User: The target is nascent polypeptide-associated complex protein, possibly just one domain of it: MIPGRMNSREMRRLMAQMGIKSTEMDDVTKVIFKGKTKDYVIDNAQVTMIEAQGVKTFQVVGTMREVPKEPEEKKEESFPEDDIKLVMEQASVSREKAIEALKASGGEPAQAIMNLMQK

My starting minibinder is: SKEVVAFVFIFEEGGKKKVLYFPTSDPEKAQEFWNEFLEELISSDPEEYKEFLKELIKKFKNQ

Folding the sequences together gives this model.
């Protein structure tokens, strides 16, 4: 049995004497863990926050499912064509190299050109 | 699509927030983890607490 579920006035008092604080987060219904290769979603989540000694602990109960990573980390072809052509021409590089340089330069072609020409 | 109990710990190290978590779909394992966590929480030195958490999670993952 998880202590937060047996919470009575007496149990709450005992935990407070030990410096343990328990809070039901009733307004939270979904929890998402964002991983390196996958995301994990817990739907219909029951979340209890437990604080002790400067550490926050959360109990999350629900149904977990795996979700494919969002492709937003791929930002190909988001640069204006004129900027790509400028980098290709000024630095004498392929289209793909120009796009990579623009990515590294935050989309600024002057910076991308300078970076490609300096070693 | 499995029911899970996940324990999530948030603490600071060097001014950065760190997250440890341990999910399990085994209710008996969840209860044992919780009991060991509470027992140590009451008795431990706060500075050693983070290493205790890491070892506790490792123990239960290897089962």
């Amino acid at each position: 049995m998880i202590p937060g579920r047996m919470n009575s006035r007496e149990m709450r008092r005992l935990m407070a004497q030990m410096g343990i604080k328990s809070t039901e987060m009733d307004d939270v219904t979904k929890v998402i863990f964002k991983g390196k290769t996958k995301d994990y979603v817990i739907d219909n989540a029951q979340v209890t926050m437990i604080e002790a000694q400067g550490v926050k602990t959360f109990q999350v109960v629900g149904t977990m499912r795996e979700v494919p990573k969002e492709p937003e980390e791929k930002k190909e072809e988001s640069f204006p064509e004129d900027d790509i052509k400028l980098v290709m021409e000024q630095a004498s590089v392929s289209r793909e190299k120009a796009i990579e340089a623009l990515k590294a330069s935050g989309g600024e072609p002057a910076q991308a050109i300078m970076n490609l020409m300096q070693k | 699509s499995k029911e899970v109990v996940a324990f999530v710990f948030i603490f600071e190290e060097g001014g950065k927030k760190k997250v440890l978590y341990f999910p399990t779909s085994d209710p008996e394992k969840a209860q044992e983890f919780w009991n060991e966590f509470l027992e140590e929480l009451i008795s431990s030195d706060p500075e050693e607490y983070k290493e205790f958490l890491k070892e506790l999670i490792k123990k239960f993952k290897n089962q």

How does it sit?

Advisor: All structures and binding outcomes here are computed, not measured. The binder's first strand pairs with a target strand through backbone hydrogen bonds to target Lys56, Phe58, Val60, Gly62 and Met64. Binder Val8 and Tyr21 lie against target Phe33. From the binder's first helix, Leu41 nestles among target Ile20, Ala52 and Gln53, while Tyr49, on the second, covers target Val55.

User: What happens if the binder takes p.Val4Ile, p.Phe9Val, p.Leu41Ile and p.Pro46Val?

Advisor: This candidate ranks lower, with no reliable placement on the target. Binder Phe9 originally covers target Val55 and Thr57, so shrinking it may cost contact, as may reshaping Leu41. No swap can be blamed individually.

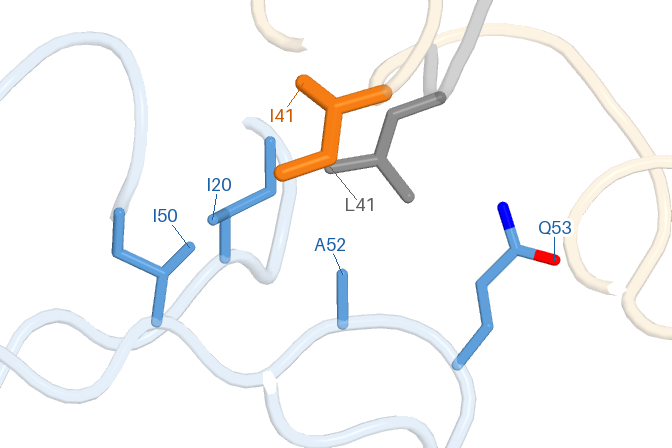
p.Leu41Ile near target Ile20, Ile50, Ala52 and Gln53, with the old side chain gray, the new orange and target residues blue. Only one of the repeated predictions is pictured each time, with dashes for its possible hydrogen bonds; the text follows the consensus of the predictions, so the two can differ.

User: And p.Lys2Arg, p.Val5Ile, p.Val8Ala and p.Leu38Met?

Advisor: They are predicted to be neutral, so the starting design stays. Binder positions 2, 5 and 8 keep their partners, with even the small Ala8 reaching target Phe33 and Phe58. Binder Met38 adds contact with target Met15, without net benefit.

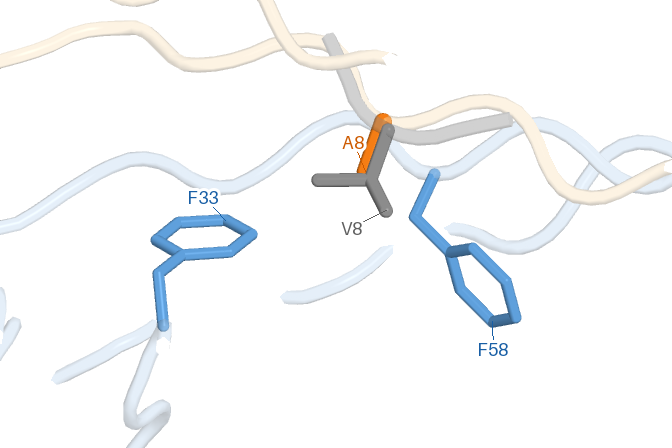
p.Val8Ala beside target Phe33 and Phe58.

User: What about p.Lys2Ile alone?

Advisor: It is predicted to be tolerated, but brings no gain and is not kept. Either residue bonds to target Met64 through the backbone, which probably explains why the side chain matters little.

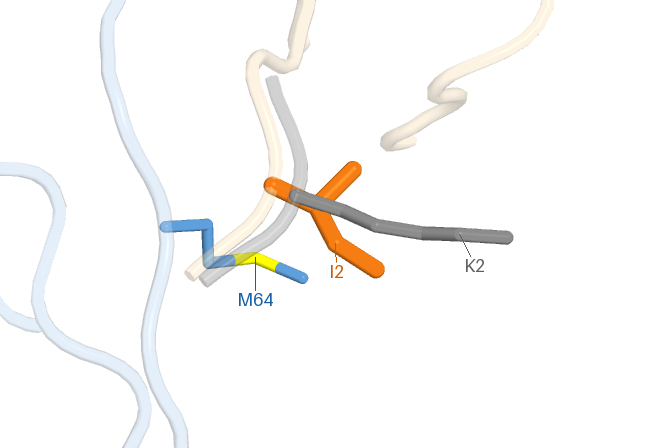
p.Lys2Ile beside target Met64.

User: How do p.Ala6Gly, p.Gln31Ile, p.Trp34Phe and p.Tyr49Thr fare?

Advisor: The set is predicted to be deleterious, and its position is uncertain. Glycine may loosen the strand where it pairs with target Val60, while smaller residues at binder positions 34 and 49 could uncover target Ile50 and Val55.

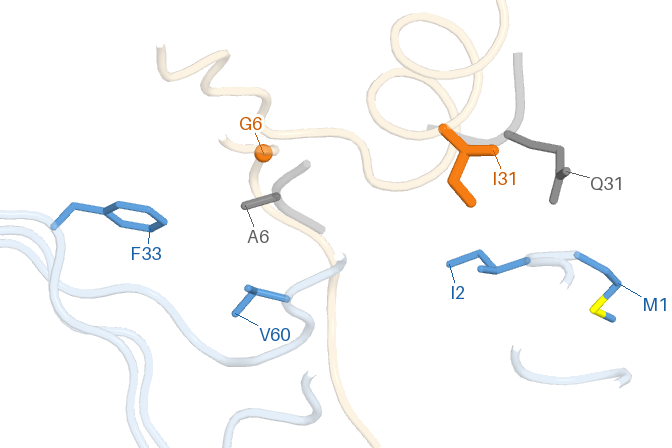
p.Ala6Gly and p.Gln31Ile laid onto the earlier pose, with target Met1, Ile2, Phe33 and Val60.

User: Suppose I combine p.Glu3Asp, p.Ala6Glu, p.Ile10Ala and p.Gln31Glu.

Advisor: That ranks lower and yields no dependable pose. Binder Glu6 would bring charge into greasy surroundings, and Ala10 offers target Phe58 less surface than isoleucine does. Either might contribute.

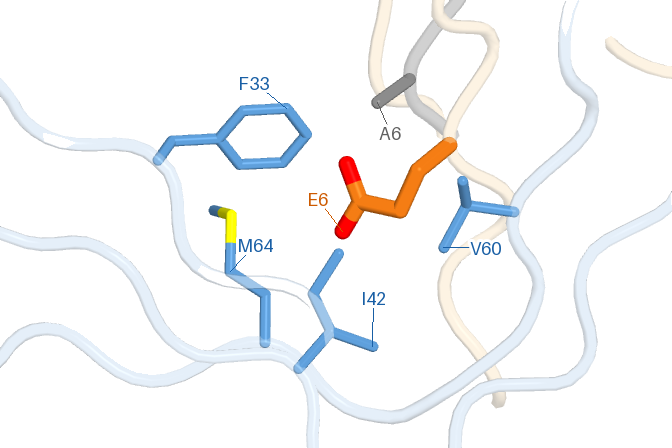
p.Ala6Glu among target Phe33, Ile42, Val60 and Met64.

User: What does p.Tyr21Ile do?

Advisor: This swap is predicted to be beneficial, giving the best design so far. On the binder's second strand, isoleucine keeps tyrosine's contact with target Phe33, and binder Tyr49 gains target Gln53. A compact, nonpolar, strand-favoring side chain may fit better beside that ring.

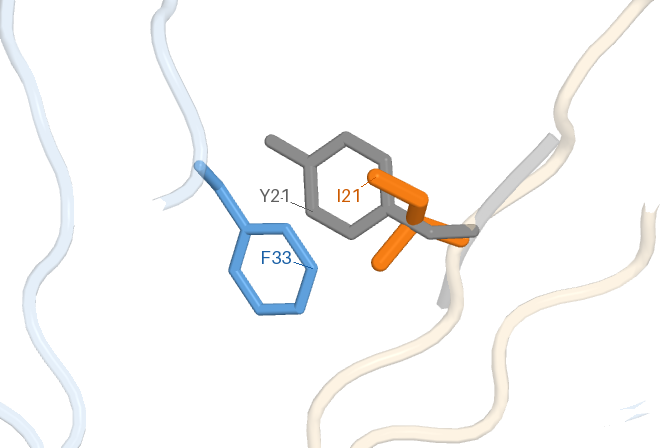
p.Tyr21Ile against target Phe33.

User: On that background, what of p.Glu3Trp, p.Phe9Leu, p.Leu41Ile and p.Ile42Leu?

Advisor: They are predicted to be strongly damaging, leaving no trustworthy arrangement. Binder Leu41 and Ile42 normally meet target Ala52 and Met18. Moving their branch points could spoil that fit, though the other swaps may matter too.

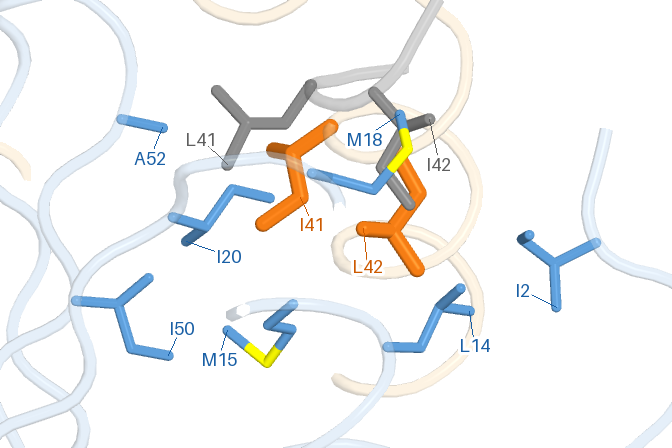
p.Ile42Leu and p.Leu41Ile near target Met15, Met18, Ile20, Ile50 and Ala52.

User: Take p.Val5Thr, p.Phe37Leu, p.Ile42Val and p.Pro46Glu instead.

Advisor: This candidate ranks much higher and becomes the best design so far. Binder Glu46 keeps proline's contact with target Gln53, adds a backbone-mediated hydrogen bond to it and reaches target Gly54. Binder Ser44 also bonds to that glutamine, while Phe11 and Lys50 join target Val55. Thr5 retains target Val61 but loses Gln59, Val42 still meets target Met18, and Leu37 makes no lasting contact. A better grip on the target loop is plausible, but the four swaps share the credit.

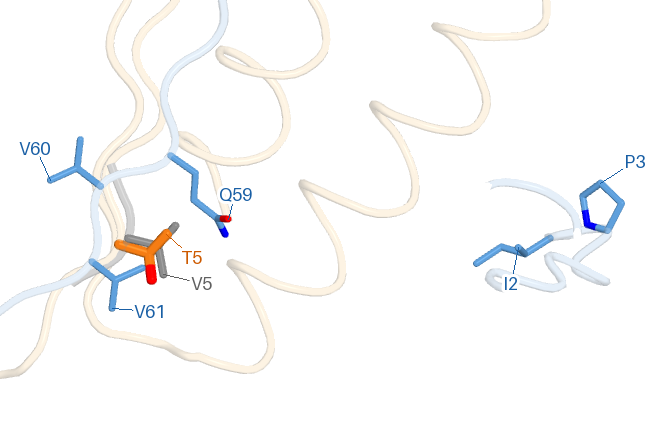
p.Val5Thr near target Gln59, Val60 and Val61.

User: What follows from adding p.Ala6Tyr, p.Phe7Arg, p.Leu38Met and p.Leu41Lys?

Advisor: A heavily deleterious result is predicted, with no clear docking. Tyrosine may crowd binder Ala6's spot against target Phe33, and lysine would put charge against target Ile20 and Ala52.

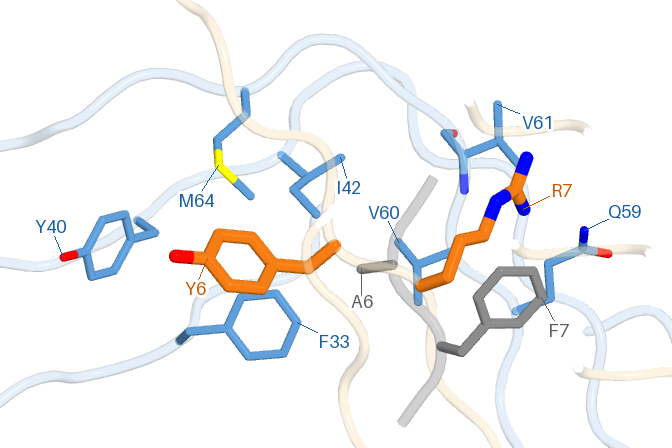
p.Ala6Tyr and p.Phe7Arg laid onto the earlier pose, near target Phe33, Ile42, Gln59 and Val60.

User: And just p.Asn35Val?

Advisor: It ranks far lower, and the pose becomes uncertain. Binder Asn35 only grazes target Met6, so contacts do not explain this. Valine's poor fit to helices is one possibility.

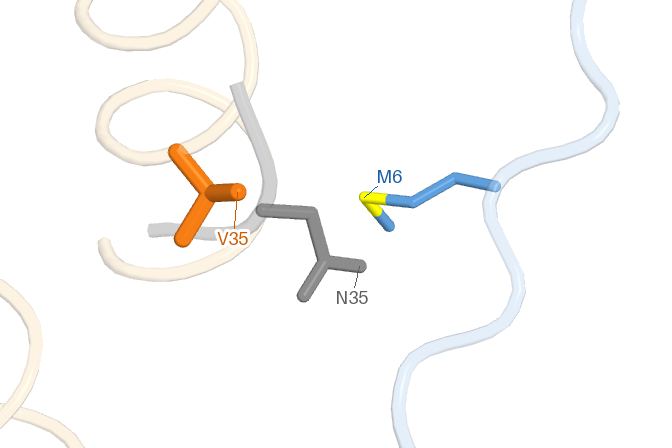
p.Asn35Val laid onto the earlier pose, beside target Met6.

User: How about p.Glu3Arg, p.Phe9Arg, p.Ser44Leu and p.Asp45Arg?

Advisor: Together they are predicted to be severely damaging, with no settled placement. Arginine replaces the binder ring covering target Val55 and Thr57, and altering the binder's loop might disturb Ser44's bond to target Gln53.

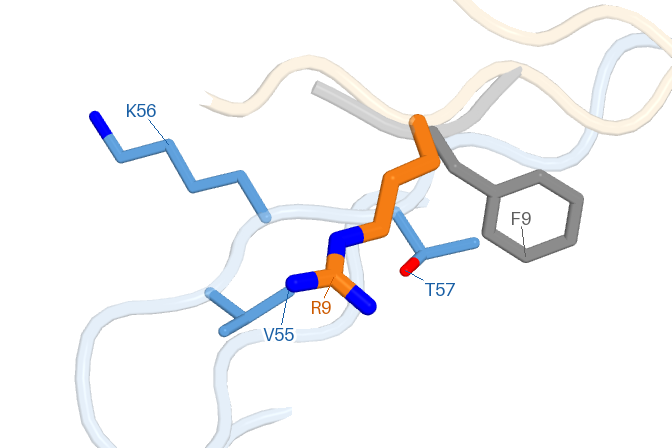
p.Phe9Arg beside target Val55, Lys56 and Thr57.

User: What if I use p.Glu3Asp, p.Ala6Ser, p.Leu41Gly and p.Lys50Ser?

Advisor: The candidate ranks far lower and cannot be placed reliably. Glycine removes the binder side chain that meets target Ile20 and Ala52, while the serines offer less nonpolar surface to target Phe33 and Val55. Their separate effects are unknown.

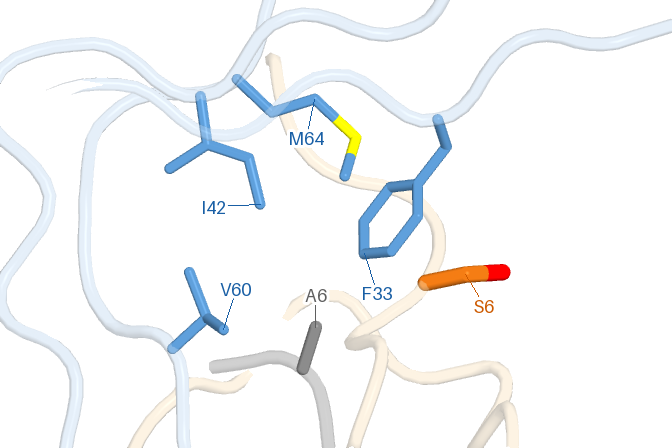
p.Ala6Ser laid onto the earlier pose, among target Phe33, Ile42, Val60 and Met64.

User: What is the effect of p.Tyr49Ser?

Advisor: It is predicted to be highly deleterious. Tyrosine spans target Gln53 and Val55, whereas serine merely brushes the glutamine. Binder Leu41 also loses target Ile20 and Ala52, and Glu46 loses its hydrogen bond, suggesting that the ring braces this whole region.

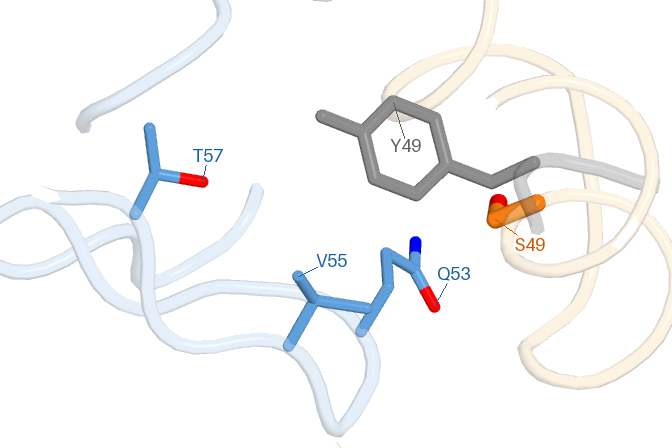
p.Tyr49Ser near target Gln53, Val55 and Thr57.

User: Consider p.Ser1Glu, p.Ala6Val, p.Ile10Glu and p.Leu53Phe.

Advisor: This set ranks lower, and the binder shifts. Its Val6 gains target Ile42, but Glu10 gives up isoleucine's backbone bond to target Lys56 and contact with Phe58. Binder Lys2 also loses its bond to target Met64. Frayed strand pairing may outweigh the gains.

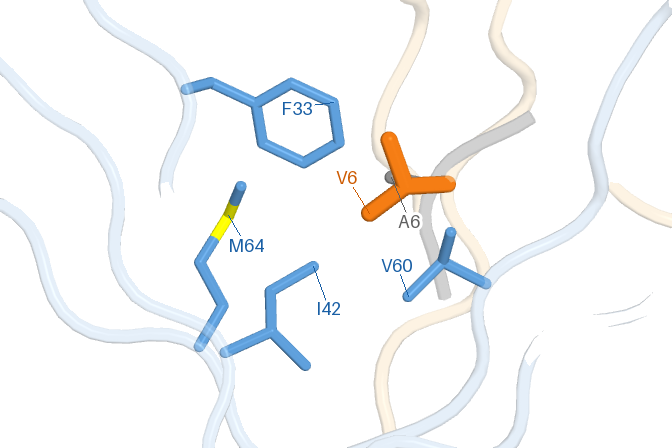
p.Ala6Val among target Phe33, Ile42, Val60 and Met64.

User: Where do p.Phe9Ile, p.Pro23Ile, p.Leu41Met and p.Phe52Lys lead?

Advisor: They are predicted to be advantageous and carry forward into the best design so far. Binder Ile23 reaches target Phe33 and Met64, where proline has no stable contact. Flexible Met41 keeps target Ile20, Ala52 and the Gln53 bond, and adds Ile50. Binder Ile9 holds target Thr57 but releases Val55, and position 52 stays off the interface. Broader hydrophobic coverage is a likely reason, though no swap is isolated.

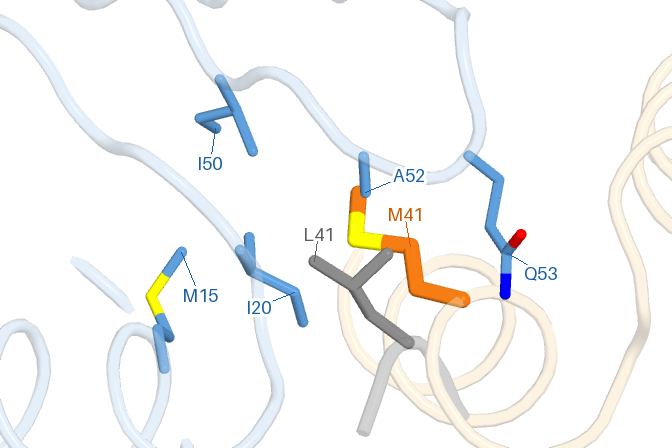
p.Leu41Met among target Met15, Ile20, Ile50, Ala52 and Gln53.

User: Then p.Leu53Trp?

Advisor: That ranks far lower. Tryptophan still touches target Val55, as leucine does, but binder Met41 loses target Ile20, Ala52 and its bond to Gln53. The bulky ring may displace the neighboring helix.

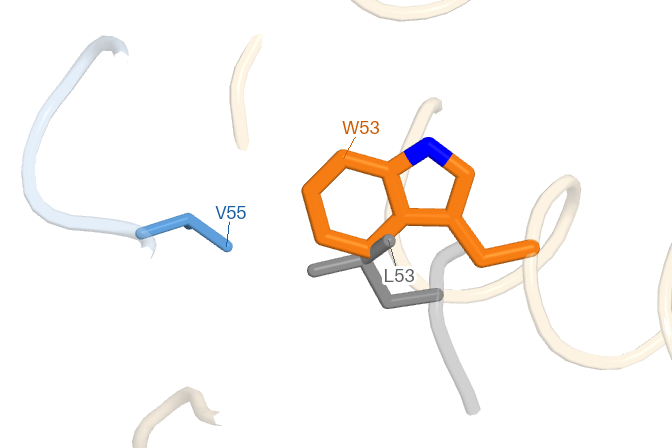
p.Leu53Trp beside target Val55.

User: What about p.Lys2Met, p.Val4Met, p.Phe11Tyr and p.Gln31Phe?

Advisor: The combination is predicted to be neutral and is not adopted. Backbone bonds to target Gly62 and Met64 persist, and binder Tyr11 keeps target Val55. Binder Met4 loses target Ile42, while Phe31 trades a hydrogen bond to target Met1 for contact with Pro3.

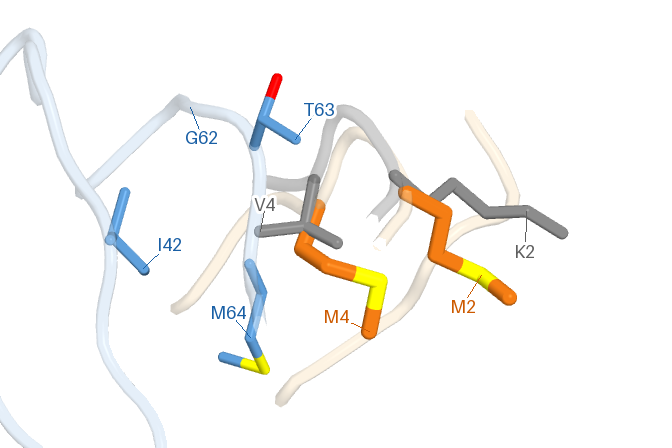
p.Val4Met and p.Lys2Met near target Ile42, Gly62, Thr63 and Met64.

User: And p.Glu3Tyr?

Advisor: It ranks about level, so glutamate stays. Tyrosine rests on target Val61 and Gly62, which glutamate only skims, but the added contact brings no predicted benefit.

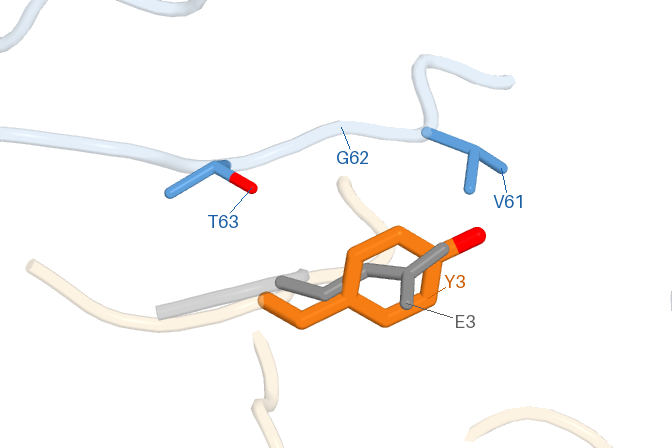
p.Glu3Tyr beside target Val61, Gly62 and Thr63.

User: Which design comes out best overall?

Advisor: The one combining p.Tyr21Ile with the sets containing p.Pro46Glu and p.Leu41Met. It ranks far above the start, with a confidently predicted interface.

Its sequence is: SKEVTAFVIIFEEGGKKKVLIFITSDPEKAQEFWNELLEEMVSSDEEEYKEKLKELIKKFKNQ

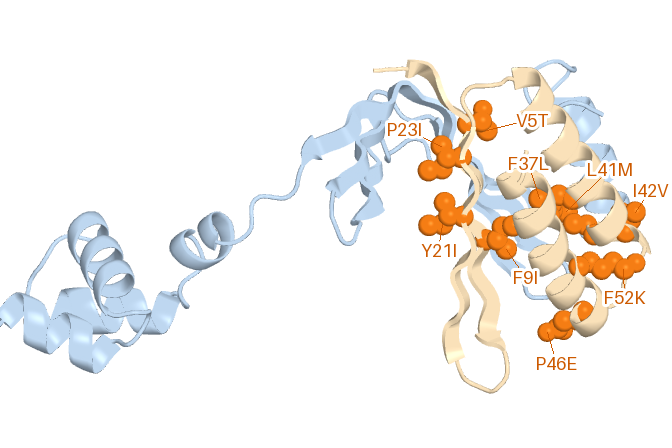
The whole final complex, with the target pale blue, the binder pale orange and side chains that differ from the start as orange spheres.

User: What does this target want from a binder?

Advisor: The predictions favor an unbroken strand pairing through binder positions 2, 4, 6, 8 and 10, with small Ala6 and hydrophobic Ile10, while positions 2 and 3 are more permissive. Isoleucines at binder positions 21 and 23 suit target Phe33.

On the binder's helices, they favor leucine or methionine at 41 against target Ile20 and Ala52, with Trp34 near target Ile50. Around target Gln53 and Val55, the preferred binder has hydrogen bonding from Ser44, glutamate at 46, a large ring at 49 and modest leucine at 53.

The clearest things to avoid are serine at binder position 49, tryptophan at 53 and valine at 35, each predicted to be very damaging alone. Replacing Ala6, putting charge at 9 or 10, or using isoleucine, lysine or glycine at 41 also looks unfavorable, though that evidence comes only from combined swaps.